Side chains at the interface of a minibinder and a CdiA nuclease domain

A lone tryptophan, set in a loop just past the end of a helix, marked the site on the target, a tRNA nuclease CdiA C-terminal domain-containing protein. The rest of the site mixed valines and other nonpolar residues with acidic and basic side chains. The binder was a 63-residue miniprotein that faced this surface with two helices.

Target sequence: MTACARLALLACGSSGLTVAHLPALRAYVRRFAGIRGARLIHGAGDRRRDDPVAAMGADRLWEVACSVEWPDFQVDEVDRFPAHWKTQGPIAGPLRNEVMREAARGYARCGWTVRWVAAHTDTGLGKGTAGMVRMCRAEGWKGRVLILSHDGQVVSEEAVS

Starting binder sequence: MSRASPNETDEERRRRKERNFFSTYAIVVYDELVELKAEGADGAAVARVERVYRRLVEKAAQA

Predicted structure:
């Protein structure tokens, strides 16, 4: 069987990101637009508040960015892993991150390239995003941390492995 | 955008959150589509994003 040369992108970041951040996220995922068969993996998080117009959160914005930039993007082929906060409480986030790790490991075992990206406005990344980054680093996967200003400009981009 | 009710079951909550996820996503994709058309973007790119929009509306309605 021929090894698959595809990309699985683990994407995460701040629940507080807005559409103002979309251009930066689009620019990042555009780097992979030439790869056929790229897949997106994210935590399916909502913003922290019930204001549907103001904040979208990183997970939804990563989907928007990929849907615009990736020629082969399929809405039905996104790996979405929501946390079950009501039934699992404070460990729901870590448990969801573990499910995402196993999904990415599955892609890696099939010969896919696994990469990750985190987008945040705080260099400390918040607990959820920092935990995902630590997990991806422990796996040895290459990734990037994008620090964005409130108005959507890229303040820094760091390669992390 | 759907809001929670006091007597909502767990299944109803999951469906409401799924509807909200896809409907909000569709709104942003629609805004991007409008901008692409206004800027004279390539017709194939416009058609592709339009197909994404239509699928998102379907997923929101099915939830």
């Amino acid at each position: 069987m021929t090894a698959c040369a595809r990309l699985a992108l683990l994407a995460c970041g701040s629940s507080g990101l807005t559409v103002a951040h979309l251009p930066a996220l689009r620019a990042y995922v555009r780097r992979f637009a030439g790869i056929r068969g790229a897949r997106l993996i994210h935590g399916a998080g909502d913003r922290r508040r019930d204001d549907p117009v103001a904040a979208m959160g990183a997970d939804r914005l990563w989907e928007v960015a990929c849907s615009v930039e990736w020629p082969d993007f399929q809405v039905d082929e996104v790996d979405r892993f929501p946390a079950h906060w009501k039934t699992q409480g404070p460990i729901a986030g870590p448990l969801r991150n573990e499910v995402m790790r196993e999904a990415a490991r599955g892609y890696a075992r099939c010969g896919w390239t696994v990469r990750w990206v985190a987008a945040h406005t705080d260099t400390g990344l918040g607990k959820g995003t920092a935990g995902m980054v630590r997990m991806c680093r422990a796996e040895g996967w290459k990734g990037r941390v994008l620090i964005l200003s409130h108005d959507g400009q890229v303040v820094s981009e760091e390669a992390v492995s | 955008m759907s809001r929670a009710s006091p007597n909502e079951t767990d299944e109803e909550r999951r469906r409401r959150k799924e509807r909200n996820f896809f409907s909000t996503y569709a709104i942003v994709v629609y805004d991007e589509l409008v901008e692409l058309k206004a800027e004279g973007a390539d017709g194939a790119a416009v058609a592709r994003v339009e197909r994404v929009y239509r699928r998102l509306v379907e997923k929101a309605a099915q939830a």

All structures and binding outcomes here were computed, not measured. Each round made one or more substitutions in the parent sequence, meaning the best design up to that point.

Round 1 made K17G, which was predicted to give a far better binder than the starting sequence. Lys17, in the binder's first helix, had only grazed the target's loop residue Asp46, and glycine did the same. Binder Phe21 also lost its contact with target Glu63. These changes did not explain the gain, but Gly17 was carried forward.

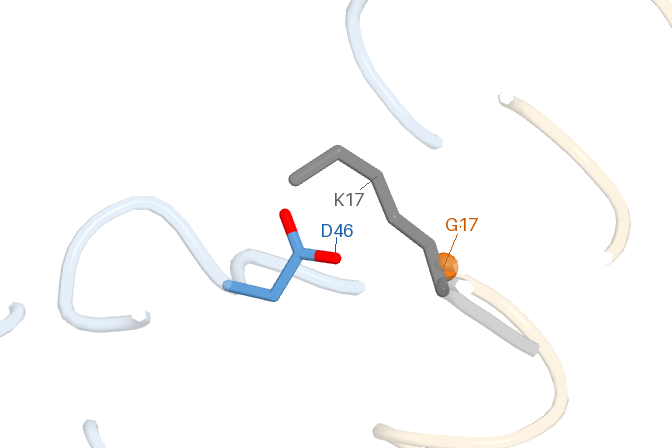
K17G beside target Asp46, with the old side chain in gray, the new residue in orange and the target in blue. Each close-up shows one of several predicted models, with close polar atoms joined by dashes; the discussion ignores those that don't recur across predictions.

In round 2, with R48I, predicted affinity fell steeply. Arg48, in the binder's second helix, had hydrogen-bonded to the backbone of target Ser67, Val68 and Trp70 and rested against Pro71. The variant could not be placed reliably on the target. Backbone carbonyls at the end of a helix are good partners for arginine, and isoleucine presumably failed because it had no donor to offer them.

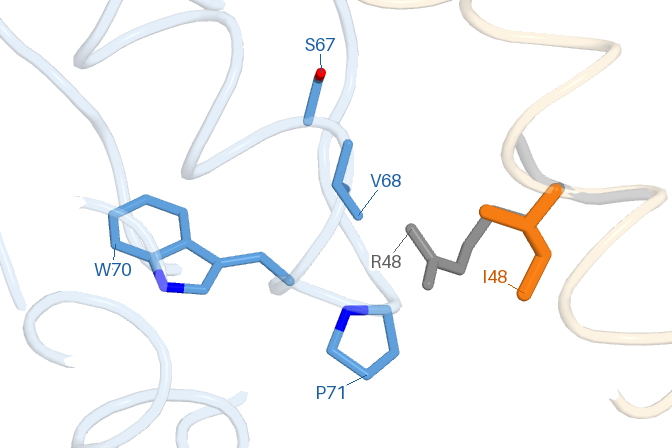
R48I laid onto the parent's pose, with target Ser67, Val68, Trp70 and Pro71.

F21Q, in round 3, greatly weakened predicted binding. Phe21 of the first helix had packed against target His42, Ala44 and Arg60, and with glutamine the model found no convincing binding mode. A flexible amide was probably a poor substitute for a broad, flat ring.

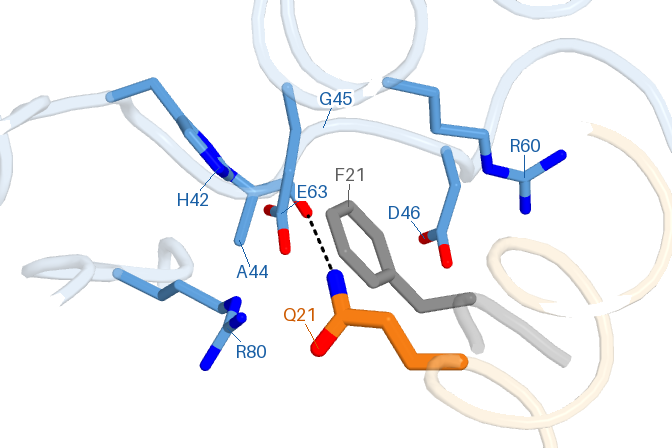
F21Q among target His42, Ala44, Arg60 and their neighbours.

For F22A, in round 4, computed affinity was severely compromised. The binder's Phe22 had lain against target Arg80, and the alanine variant had no dependable docked structure. Aromatic rings pack well along arginine side chains, a contact that a methyl group was likely too small to keep.

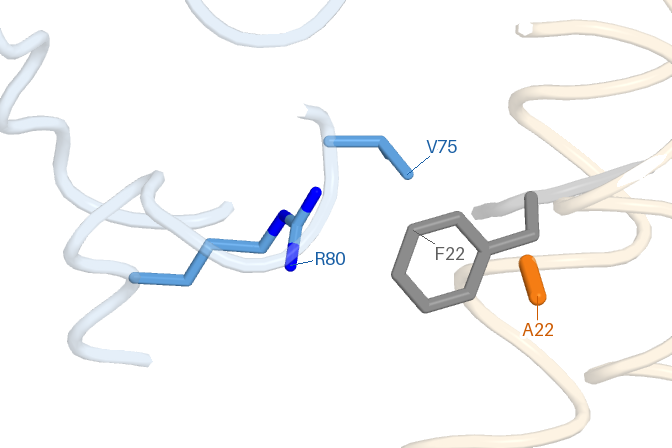
F22A near target Val75 and Arg80.

Round 5 combined F21I/F22A and was predicted to leave a much poorer binder than the parent sequence. The rings that had met target His42, Ala44, Arg60 and Arg80 were gone, and the binder's placement was uncertain. Since F22A alone had been very damaging, the effect of Ile21 could not be separated.

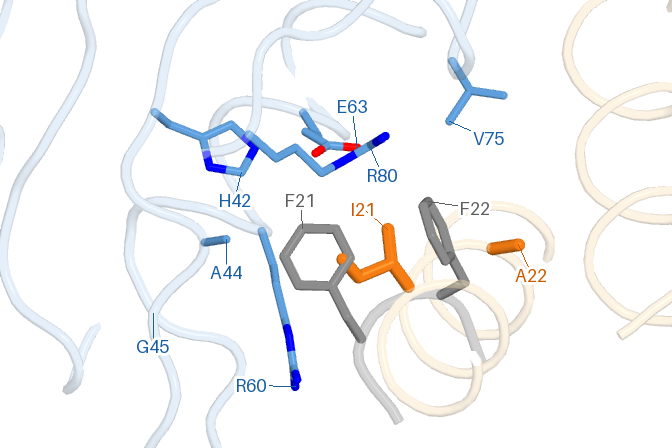
F21I/F22A with target His42, Ala44, Arg60 and Arg80.

When round 6 introduced F22H/V28A, modelled affinity dropped sharply. In the parent, Phe22 had met target Arg80, while Val28 sat in a nonpolar patch formed by target Val19, Met56 and Val64. No trustworthy complex emerged. The more polar ring at position 22, the smaller side chain at 28, or both could have been responsible.

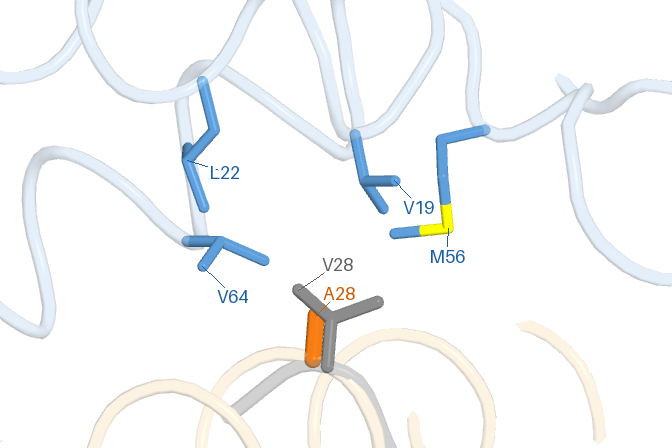
V28A facing target Val19, Leu22, Met56 and Val64.

In round 7, F21L was predicted to weaken binding greatly. Leucine kept the position hydrophobic, yet the packing on target His42, Ala44 and Arg60 gave way to an ill-defined complex. Together with F21Q, this suggested that the site needed the size or flatness of the ring as well as its nonpolar character.

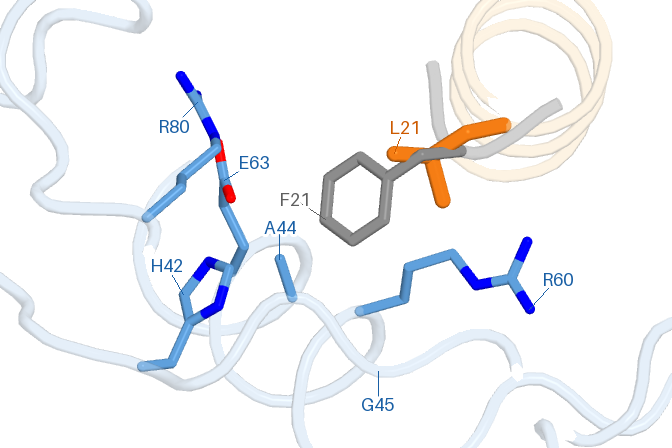
F21L laid onto the parent's pose, near target His42, Ala44 and Arg60.

Predicted affinity for R16W, in round 8, was compromised, though less severely. Arg16 of the binder's first helix had sat near the like charge of target Arg49, whereas tryptophan packed against the target's own Arg48. Trading a repulsion for a packing contact might have seemed helpful, so the contacts left this loss unexplained.

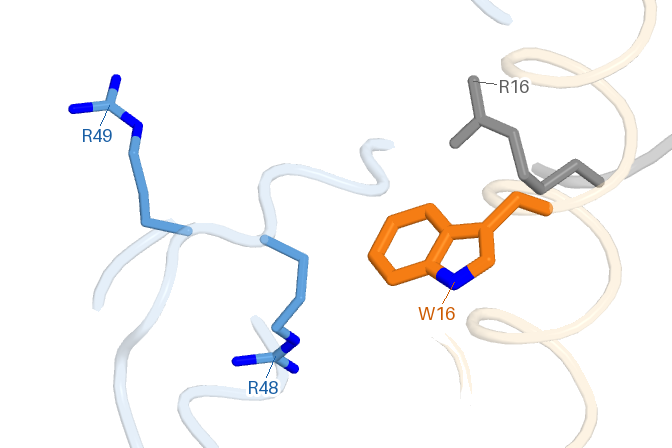
R16W beside target Arg48 and Arg49.

Against the parent sequence, R48W in round 9 was predicted to make a far poorer binder. Binder Arg48 had bonded to the backbone of target Ser67, Val68 and Trp70, and with tryptophan no clear arrangement was found. As with isoleucine, bulk apparently could not replace arginine's reach and its spread of hydrogen-bond donors.

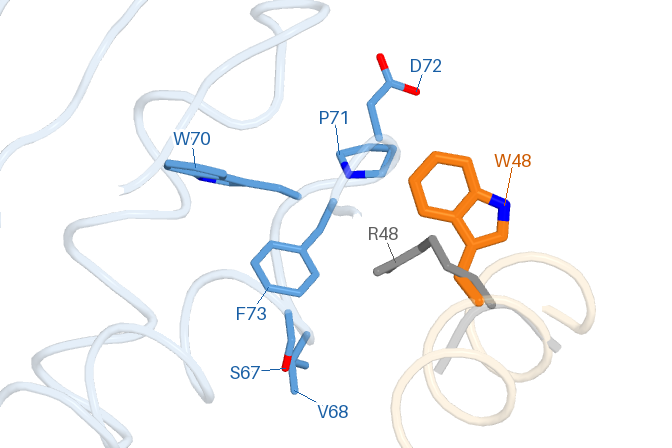
R48W laid onto the parent's pose, with target Ser67, Val68, Trp70, Pro71 and nearby residues.

With Y25K/R55K in round 10, expected affinity plunged. Tyr25, in the first helix, had hydrogen-bonded to the side chain and backbone of target Glu63 and packed against Glu63 and Val64. Arg55, in the second, had leaned on target Val75 and formed a salt bridge with Asp76. The variant could not be docked with any certainty, and neither substitution could be blamed alone.

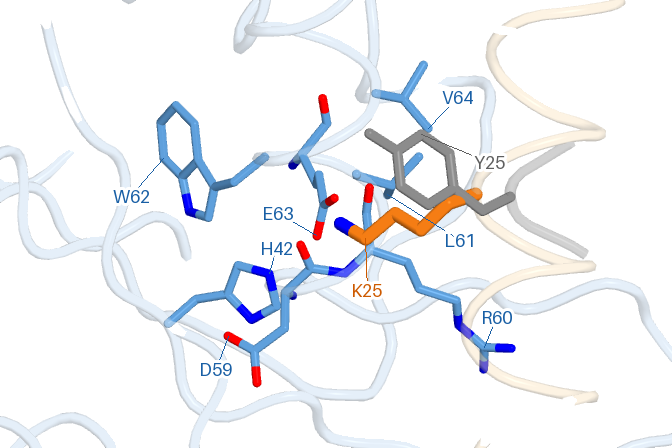
Y25K laid onto the parent's pose, near target Arg60, Glu63 and Val64.

T24S/A45K, in round 11, improved predicted binding. In the first helix, Ser24 kept threonine's hydrogen bond to target Arg60 but packed against Pro52 instead of Met56 and Arg60. In the second, Ala45 had made no lasting contact, whereas Lys45 reached target Val68, though it also approached the like charge of Arg26. Elsewhere, binder Phe21 gained contact with target Arg80, and binder Ile27 with target Val53. The added packing may have outweighed the repulsion, but the credit could not be divided. Both substitutions entered the parent sequence.

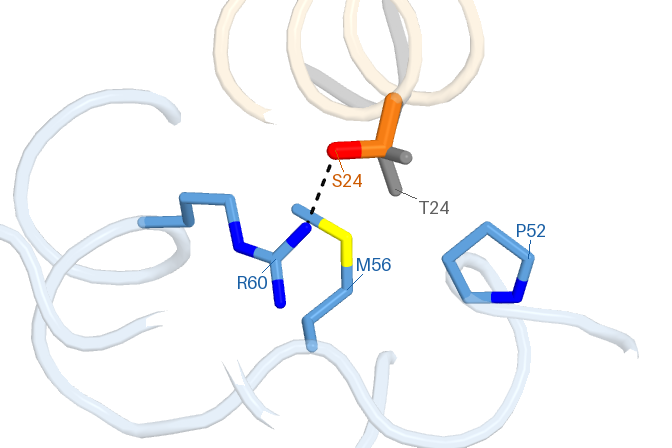
T24S with target Pro52, Met56 and Arg60.

For G17K, in round 12, computed affinity was improved. Where glycine had only brushed target Asp46, the restored lysine packed against it and formed a salt bridge. Binder Ser24 picked up target Met56, while binder Ile27 let go of Val53. Lysine had made no such bridge in the starting design, where glycine fared better, so its value seemed to depend on the rest of the interface. Lys17 was carried forward.

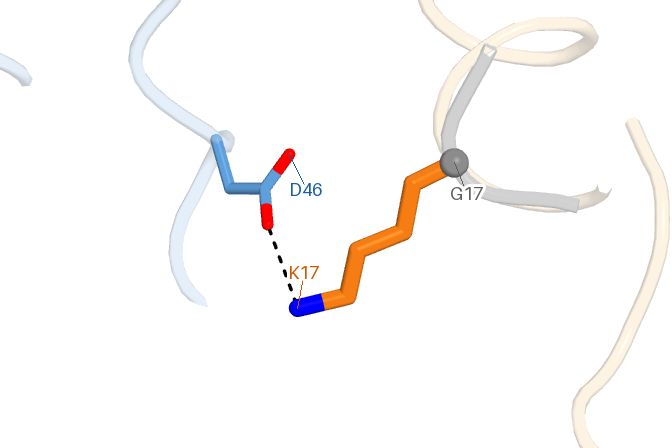
G17K beside target Asp46.

Round 13 made V52L, predicted to leave a much poorer binder than the new parent sequence. Val52 of the second helix had lightly touched target Ser67, Phe73 and Val75. Leucine pressed against Val64 and Val75, and the binder shifted. Its Tyr25 and Leu36 gained contacts, but its Lys17 lost the salt bridge, Phe21 left target His42, and Arg13 left target Lys86. The larger side chain probably acted as a wedge.

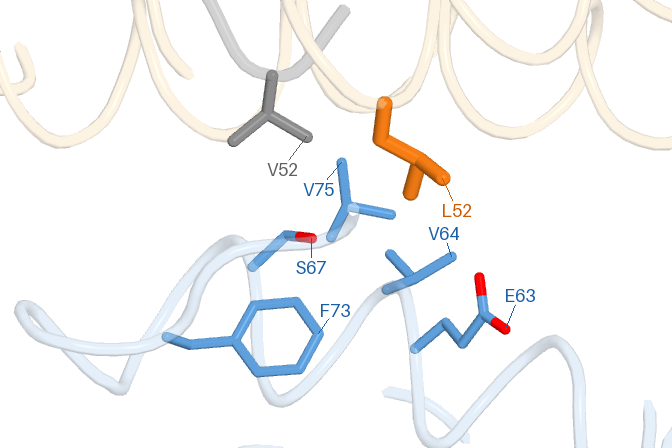
V52L among target Val64, Ser67, Phe73 and Val75.

Where R13W/R55N was made, in round 14, modelled affinity fell a long way. Arg13 of the first helix had packed against target Lys86 despite their like charges, and tryptophan found no stable partner. Asn55 still touched target Val75 but lacked the salt bridge to Asp76. New bridges, from binder Asp10 to target Lys86 and binder Lys45 to target Glu69, evidently did not compensate. Either substitution could have caused the loss.

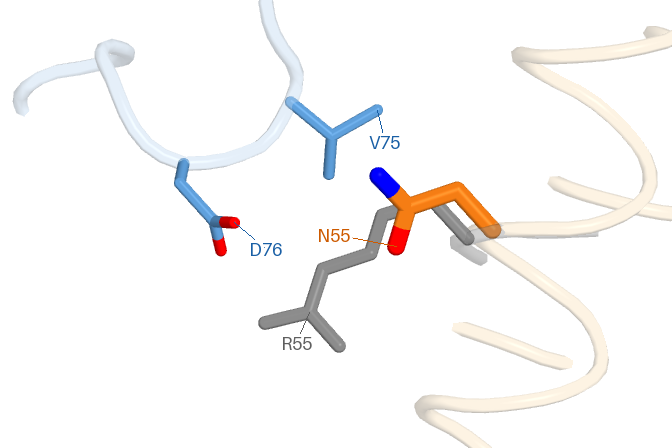
R55N next to target Val75 and Asp76.

R14A, in round 15, had essentially no effect on predicted binding. Arg14 of the first helix had rested on target His84, and alanine made no persistent contact, so that interaction probably contributed little. The parent sequence kept Arg14.

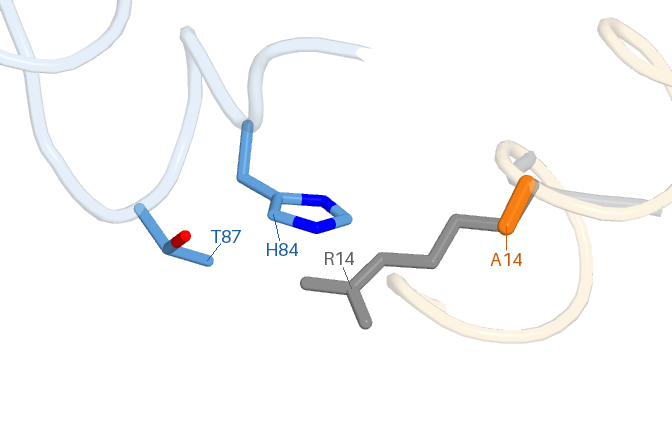
R14A near target His84 and Thr87.

Expected affinity for D10Y/R55Q, in round 16, was badly compromised. Tyr10 packed against target Thr87, which aspartate had scarcely reached. Gln55, however, only skimmed target Val75 and made no bridge to Asp76, while binder Lys45 again paired with target Glu69. Every variant lacking Arg55 had fared poorly, which pointed to that residue, although each had carried a second substitution.

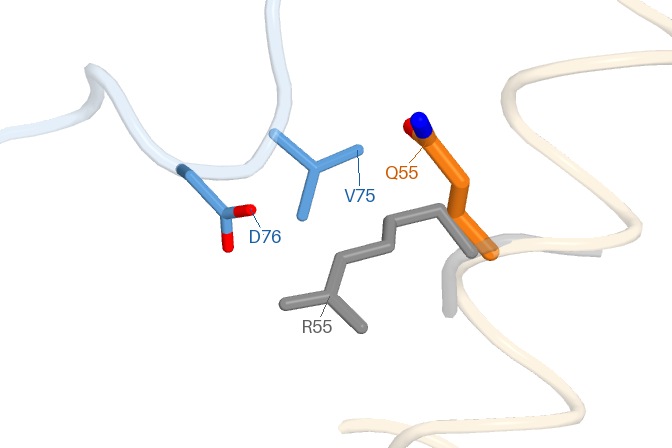
R55Q next to target Val75 and Asp76.

In round 17, R48G was predicted to yield a far poorer binder than the parent sequence. Glycine kept neither arginine's backbone hydrogen bonds nor its contact with target Pro71, and the binder adopted a different orientation. With branched, aromatic and minimal replacements all losing, binder Arg48 looked like an anchor, though glycine may also have loosened the helix.

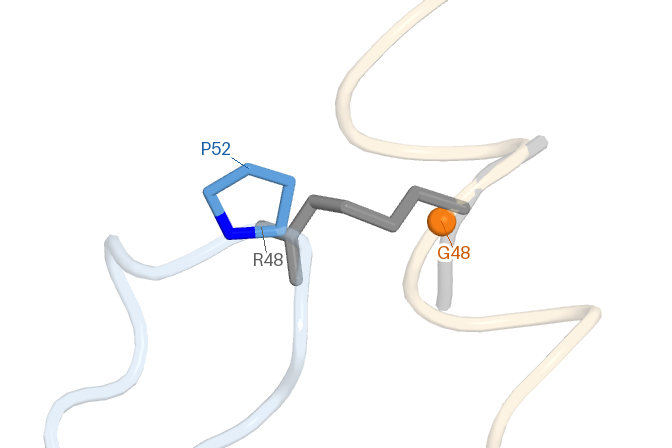
R48G with the parent binder laid onto the variant's pose, showing target Pro52.

With V29R in round 18, computed affinity dropped steeply. Val29 of the first helix had packed against target Val64. The variant sat differently on the target, with Arg29 hydrogen-bonded to the backbone of target Val53 and close to the like charge of Arg47. A long, charged side chain probably could not fit the original nonpolar contact.

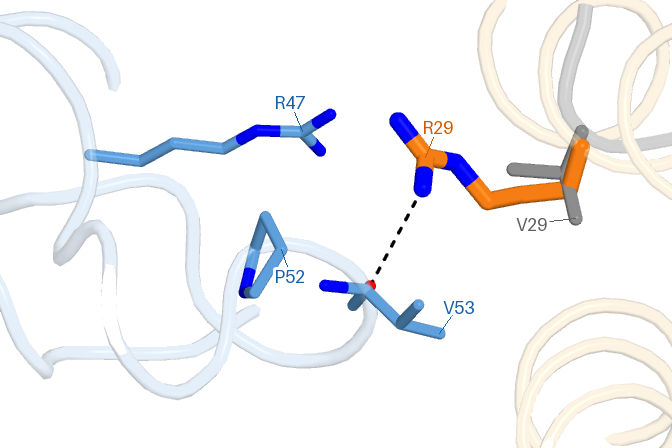
V29R with the parent binder laid onto the variant's pose, showing target Arg47, Pro52 and Val53.

L56P, in round 19, greatly weakened predicted binding. Leu56 had packed against target Val75, and the proline variant had no well-defined position on the target. Proline lacks the backbone hydrogen that a helix needs, so it may have distorted the second helix as well as removing leucine's packing.

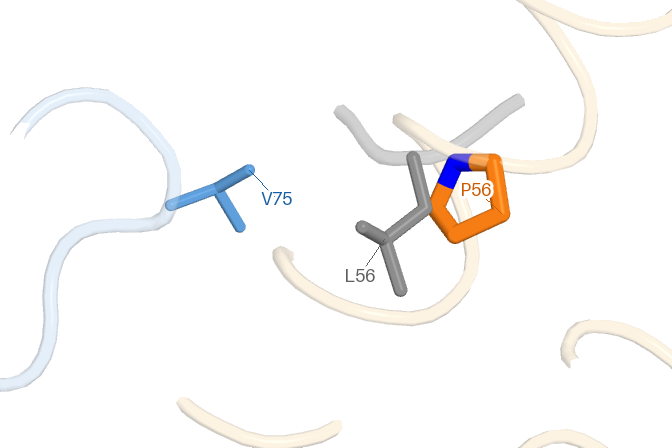
L56P laid onto the parent's pose, beside target Val75.

The best design overall came from round 12 and was predicted to bind far better than the start, with a confidently modelled interface. Because position 17 had returned to lysine, it differed from the start only by T24S/A45K.

Final binder sequence: MSRASPNETDEERRRRKERNFFSSYAIVVYDELVELKAEGADGAKVARVERVYRRLVEKAAQA

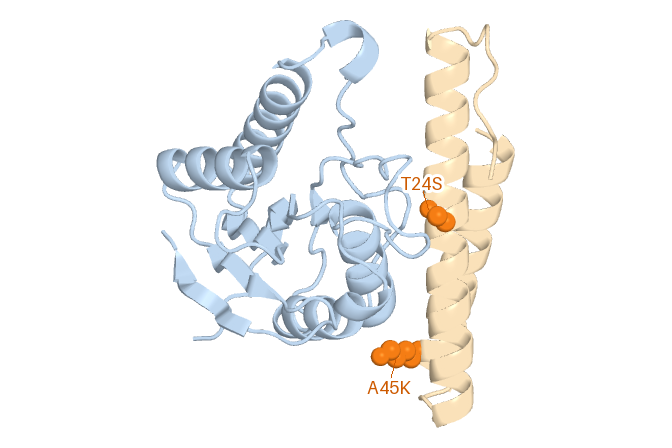
The whole final complex, with the target in pale blue, the binder in pale orange and the side chains that differ from the start as orange spheres.

Against this target, the predictions favored an arginine at binder position 48 to bond with the target backbone around Trp70, and phenylalanines at 21 and 22 to cover target His42, Arg60 and Arg80. They favored compact valines at 29 and 52, and a leucine at 56 against target Val75. Binder Ser24 and Lys45 were preferred as a pair, and in their company so was a lysine at 17 that reached target Asp46. Binder Tyr25 at target Glu63, Val28 in the nonpolar patch and Arg55 at target Asp76 also appeared worth keeping, though that evidence came from paired substitutions. Position 14 tolerated alanine. The changes to avoid were removing the aromatic rings or the Arg48 anchor, adding bulk at 52, and placing arginine at 29, tryptophan at 16 or proline within the second helix.